User: Here are a target, a PNKP phosphatase domain-containing protein from Actinomycetes, and a 67-residue minibinder. How does the binder sit?

Target: MIFDMDGTLCDVRRIRHLIDGPGSFHAFHTASVDCPPHAWVVDAARAHHAAGRAVLVVTARSARYRHHTAWWLALHGVPSEAMWMRGRQDHRPDYAVKRDILASIRRRYRPVMAYDDNPEVIRLWREEGIGVEVVPGWDTTA

Starting design: MSKEDREDIREKLRELFNSLDFSPEEILKVASRRKFFKGKSTEEILEILRSPEIQKLFKEAIEEFEK

Predicted starting complex, target first:
């Protein structure tokens, strides 16, 4: 089971505006530590883990922010087995980053379902034969 | 939380940031070994870690680490 981080596990609607400002990614990721979960998504991750399914976090966040991300996952009890992130120098669109991540995942796993909110990434999952539970809120401002 | 407890938590955060293995499981393991968290359930520990006081310590520690 694949879980996206921003807008999927983590409700970033209150801080999305920070991306538009100066130093925007650092401010956004610093503030993300305080964001609430999408409770139903975290509950779904726990249910899959209890059923014996691997919970895999796949995020387009830069690996520069791995500590922020790991802290948040721990605080909200997400039973993740592994996490893949955008490389520090990787500036490609999210779907291109996640396509490469999926190739890496498939070396050890057979993912059958993903949770995601980004329309272009949802298209990627579907093109790859992965079912998608769409998380609402992509176009929502806090 | 005492001043001694705050400083213990800050020191362990520094150690975690220097760790090659910074994961949710490692964070919980380190927390459960702290005197302040002794005898608390996983859920109690998580509630305390989400508190504004602990979040402030985390943010201070990560800014120090990144300087």
């Amino acid at each position: 089971m694949i879980f996206d981080m921003d807008g999927t596990l983590c409700d970033v609607r209150r801080i999305r505006h920070l991306i538009d400002g100066p130093g925007s990614f650092h401010a956004f990721h610093t503030a993300s530590v305080d964001c609430p979960p999408h409770a139903w998504v975290v509950d779904a991750a726990r249910a899959h883990h209890a059923a014996g399914r691997a919970v895999l976090v796949v995020t387009a966040r830069s690996a520069r922010y791995r500590h922020h991300t790991a802290w948040w996952l721990a605080l909200h009890g997400v039973p993740s087995e592994a996490m893949w992130m955008r490389g520090r120098q990787d500036h490609r669109p999210d779907y291109a980053v996640k396509r490469d991540i999926l190739a890496s995942i498939r070396r050890r796993y057979r993912p059958v379902m993903a949770y995601d909110d980004n329309p272009e990434v949802i298209r990627l999952w579907r093109e790859e034969g992965i079912g998608v539970e769409v998380v609402p809120g992509w176009d929502t401002t806090a | 939380m005492s001043k001694e407890d705050r400083e213990d938590i800050r020191e362990k955060l520094r150690e975690l940031f220097n760790s090659l293995d910074f994961s949710p499981e490692e964070i919980l393991k380190v927390a459960s070994r702290r005197k302040f968290f002794k005898g608390k359930s996983t859920e109690e520990i998580l509630e305390i870690l989400r508190s504004p006081e602990i979040q402030k310590l985390f943010k201070e520690a990560i800014e120090e680490f990144e300087k």

Expert: It gathers hydrophobic side chains around the target helix carrying His67, Trp71, Ala74 and Leu75. Binder residues Leu13, Ile27, Ile54 and Phe58 surround Trp71, while the binder's Gln55 and Lys59 make polar contacts with target Asp34. Every structure and outcome here comes from a computational prediction, with nothing measured in a lab.

User: What does L46S do?

Expert: It is expected to hurt. Leu46, in binder helix 3, rests against target Leu75, and serine is probably too short to do the same. The candidate has no reliable placement, so the start remains the working design.

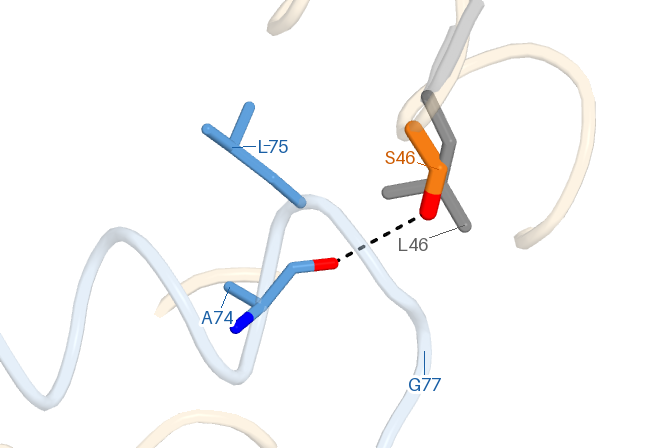
L46S, with the old side chain gray, the new one orange, and target Ala74, Leu75 and Gly77 blue. The close-ups each come from a single predicted structure, whose polar contacts are dashed; a bond that most other predictions lack is treated as absent in the text.

User: What about F58Y?

Expert: The modelled interface deteriorates. Phe58, in binder helix 4, nestles among target Val33, His68 and Trp71. Tyrosine's position is uncertain, but its hydroxyl may be costly to bury there.

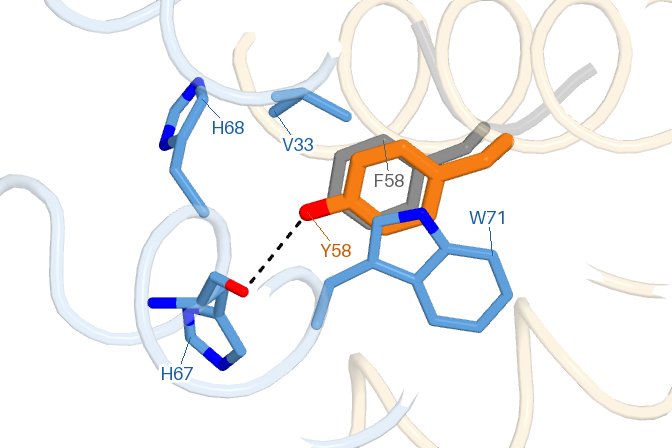
F58Y beside target Val33, His67, His68 and Trp71.

User: And I27L?

Expert: This candidate is expected to be a weaker binder. Ile27, in binder helix 2, touches target Trp71 and Ala74. The new contacts are unresolved, though leucine is similarly hydrophobic, which suggests that shape matters.

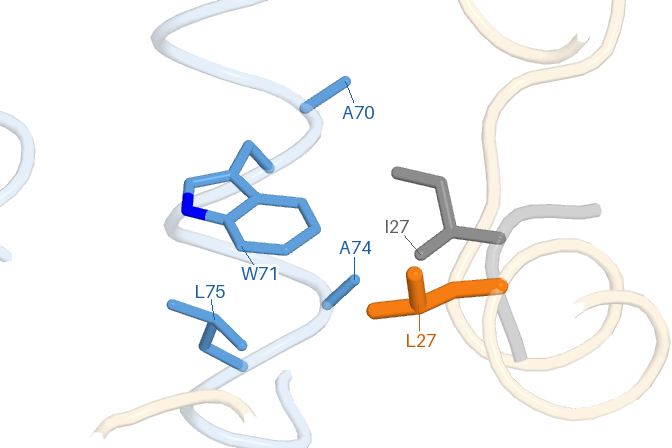
I27L beside target Ala70, Trp71, Ala74 and Leu75.

User: How does F58V fare?

Expert: It is predicted to destabilize the complex. No dependable arrangement emerges, but valine probably cannot span target Val33, His68 and Trp71 as the phenyl ring does.

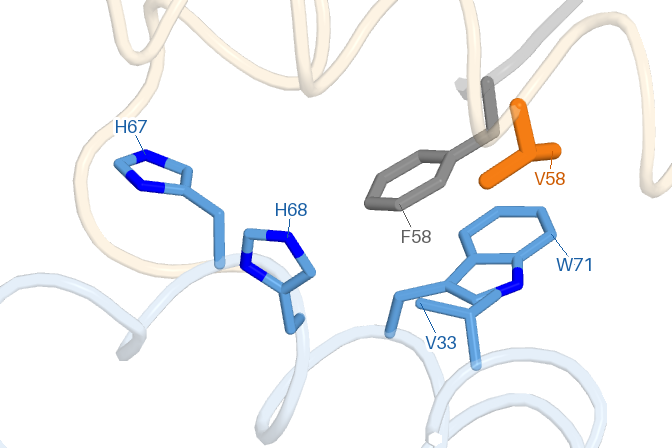
F58V near target Val33, His67, His68 and Trp71.

User: What happens with L49Q?

Expert: The mutation is expected to hurt. Leu49, in binder helix 3, lies against target Leu75. A polar amide may suit that greasy contact poorly, although glutamine cannot be placed with confidence.

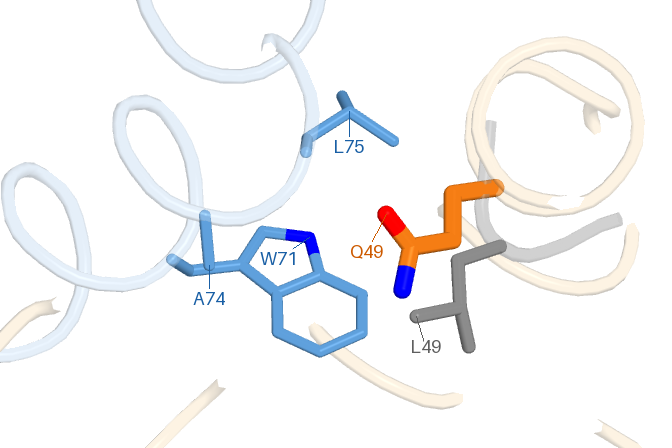
L49Q near target Trp71, Ala74 and Leu75.

User: And P24L/Q55H together?

Expert: A weaker binder is expected. Pro24, in binder helix 2, meets target Leu73 and Ala74. Gln55, in binder helix 4, hydrogen-bonds to the target's Asp34, Trp71 and Val33 backbone, a network histidine may struggle to reproduce. The docking is uncertain, and this candidate cannot separate the two effects.

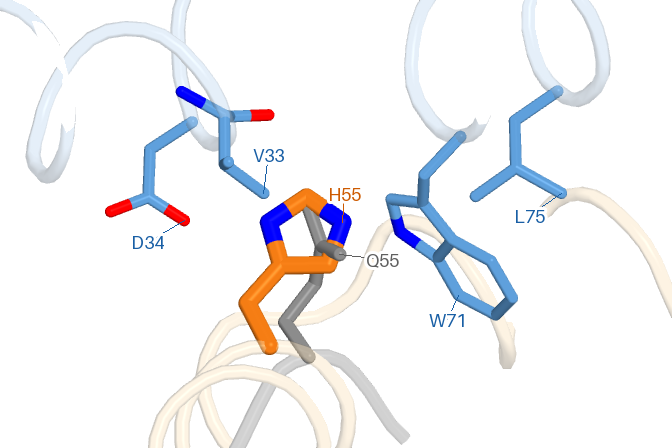
Q55H with target Val33, Asp34, Trp71 and Leu75.

User: What does K59R do?

Expert: The modelled interface deteriorates. Lys59, in binder helix 4, forms a salt bridge with target Asp34. Arginine keeps the charge, and without a trustworthy structure the loss is unexplained.

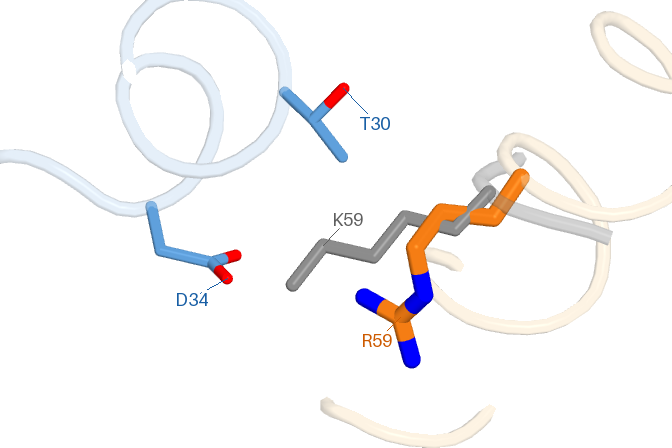
K59R beside target Thr30 and Asp34.

User: How about L46N?

Expert: It is predicted to destabilize the complex. Asparagine's contacts are unclear, but its amide sits close to the backbone and may replace leucine poorly against target Leu75.

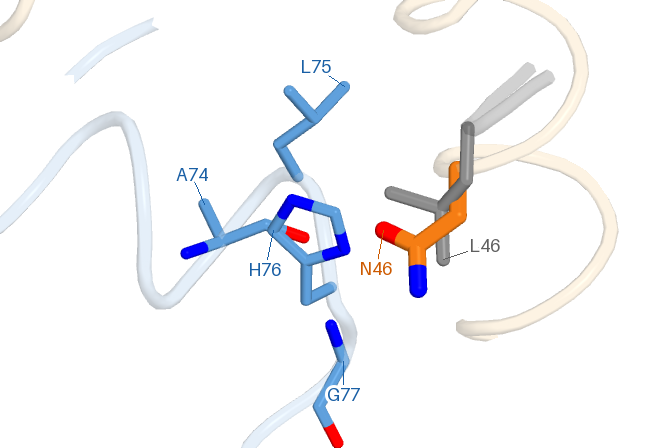
L46N near target Ala74, Leu75, His76 and Gly77.

User: And I27M?

Expert: It is expected to hurt. Flexible methionine may lack isoleucine's compact fit against target Trp71 and Ala74, though the binder's placement is doubtful. The working design is still the start.

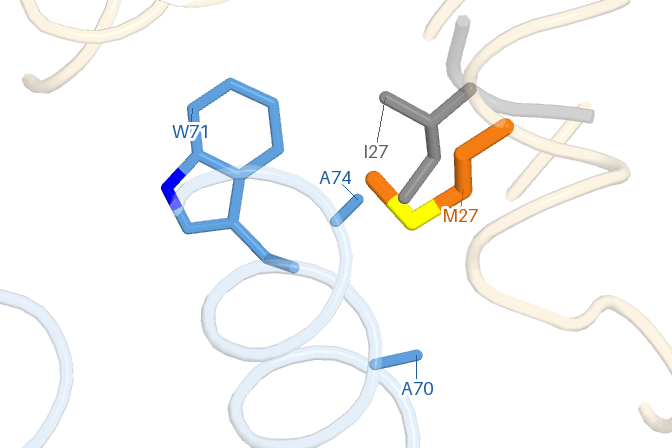
I27M beside target Ala70, Trp71 and Ala74.

User: What about L46Q?

Expert: The modelled interface improves greatly. Gln46 keeps leucine's contact with target Leu75 and adds a hydrogen bond to the backbone of target Ala74. Elsewhere, binder Leu28 now meets Ala74, and binder Arg50 meets target His76. Glutamine plausibly has the length both to pack and to reach the backbone, which serine and asparagine lack. L46Q enters the working design.

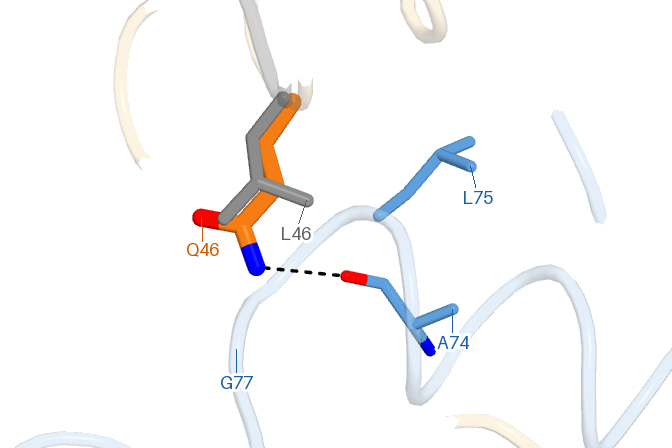
L46Q beside target Ala74, Leu75 and Gly77.

User: What does I62G do?

Expert: A much weaker binder is expected, and the mutation is dropped. Ile62, in binder helix 4, leans on target His67 and His68. Glycine removes that side chain and may loosen the helix; no convincing docking remains.

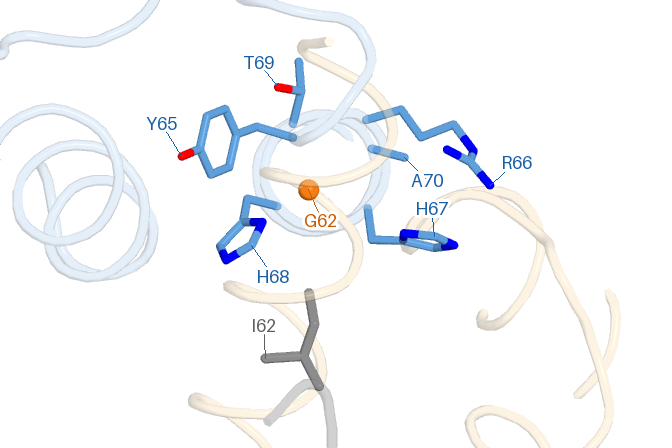
I62G laid onto the earlier design's pose, near target Arg66, His67, His68 and Ala70.

User: And E66L?

Expert: It is expected to help, and it is carried forward. Glu66, in binder helix 4, only grazes target His26 and His68; leucine brushes those and target Arg64. Such faint contacts do not explain the gain.

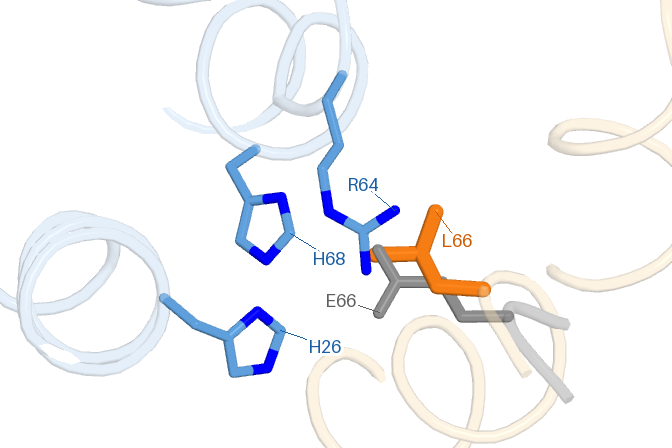
E66L near target His26, Arg64 and His68.

User: How does L16I fare?

Expert: The modelled interface deteriorates sharply, so leucine stays. Leu16, in binder helix 1, makes no consistent target contact, and the candidate cannot be placed reliably. Beta-branched isoleucine might disturb the binder's own helix or packing.

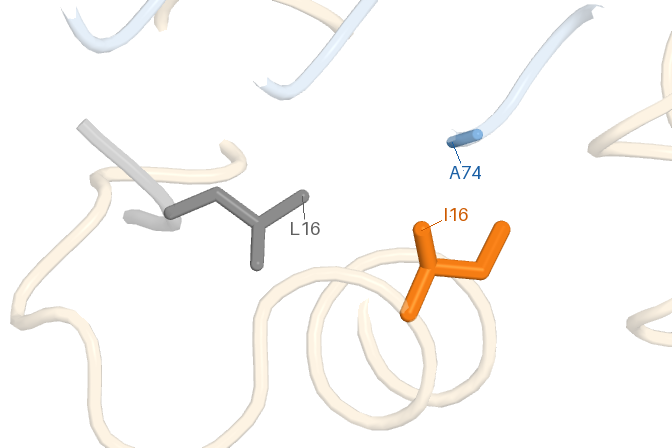
L16I laid onto the earlier design's pose, with target Ala74.

User: What about P24L alone?

Expert: It is predicted to destabilize the complex severely, and is left out. In the working design, Pro24 fits against target Ala70, Leu73 and Ala74. Leucine's contacts are unresolved, but proline's compact, rigid ring probably suits that surface better.

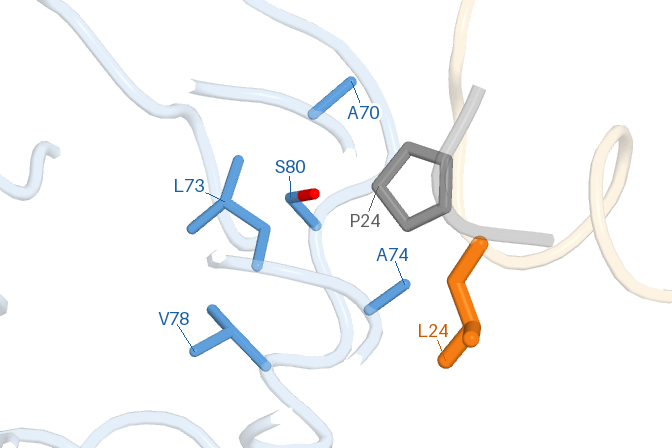
P24L beside target Ala70, Leu73 and Ala74.

User: And L20P/F22M?

Expert: This candidate is expected to be a stronger binder, and both mutations join the working design. They lie in a binder loop, where neither leucine nor proline at position 20 steadily touches the target. Phe22 contacts target His67 and Ala70, whereas Met22 keeps only His67. The contacts offer no explanation, and neither mutation can be credited alone.

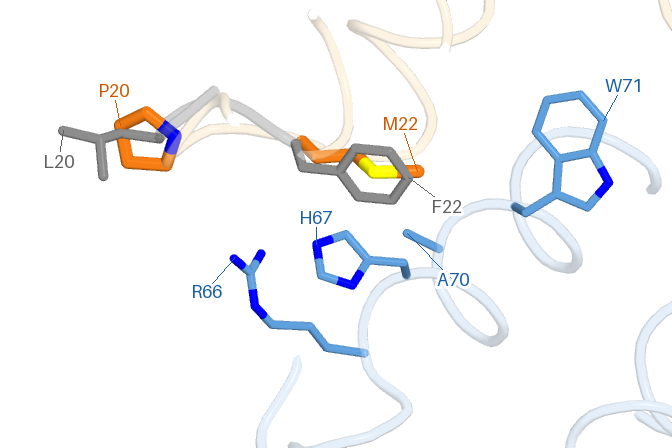
L20P/F22M near target Arg66, His67, Ala70 and Trp71.

User: What does E63D do?

Expert: The modelled interface is about as good as before. Either acid at this position in binder helix 4 hydrogen-bonds to target His26, suggesting that both lengths serve. Binder Leu49 gains contact with target Trp71 without evident benefit, and the working design keeps Glu63.

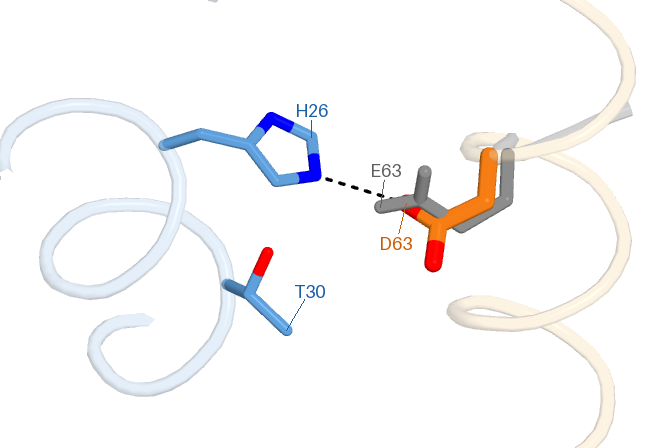
E63D beside target His26 and Thr30.

User: What about L16I on the current working design?

Expert: It is expected to hurt, though less than before, and is not kept. Unlike leucine, Ile16 skims target His67 and Trp71, and binder Ala31 gains contact with Trp71. However, binder Met22, Pro24 and Leu28 lose their respective contacts with target His67, Ala70 and Ala74, suggesting a shift in how the binder sits.

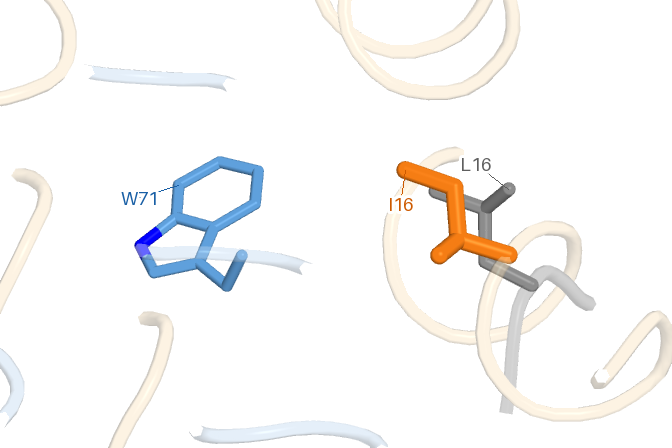
L16I near target Trp71.

User: Which design comes out best overall?

Expert: The one carrying L20P/F22M/L46Q/E66L. Its interface is confidently modelled, and it is expected to be a much stronger binder than the start.

Final design: MSKEDREDIREKLRELFNSPDMSPEEILKVASRRKFFKGKSTEEIQEILRSPEIQKLFKEAIEEFLK

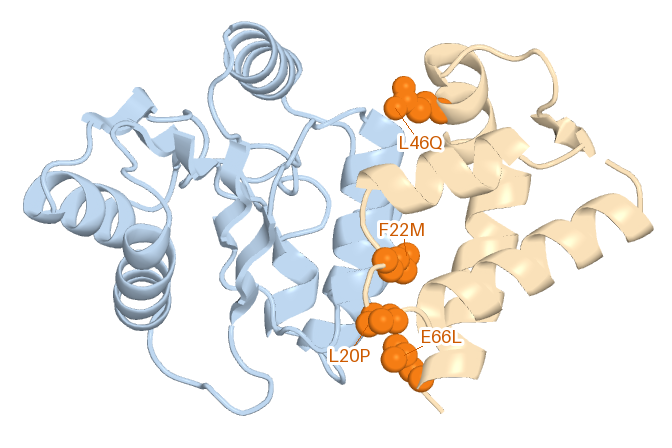
The whole final complex, with the target pale blue, the binder pale orange and side chains that differ from the start as orange spheres.

User: What does this target want from a binder?

Expert: The predictions favor closely fitted hydrophobic side chains along the target helix from His67 to Leu75. On the binder, that means phenylalanine at 58, isoleucine at 27 and 62, proline at 24 and leucine at 49. Binder Leu13 and Ile54 also cover target Trp71, and binder Phe17 and Phe65 cover target His67, though none of these is varied.

Around that core, the predictions favor polar groups with suitable reach. Binder Gln46 and Arg50 bond to the target backbone at Ala74 and Leu75, binder Gln55 and Lys59 engage target Asp34, and an acid at binder position 63 meets target His26. The binder's Leu66 and its Pro20 and Met22 pair are favored for less clear reasons.

They disfavor short polar residues at binder position 46, smaller side chains at 58 or 62, added polarity at 49 or 58, and leucine at 24. Even conservative swaps such as I27L, K59R and L16I are expected to hurt, so shape appears to matter here as well as chemical class.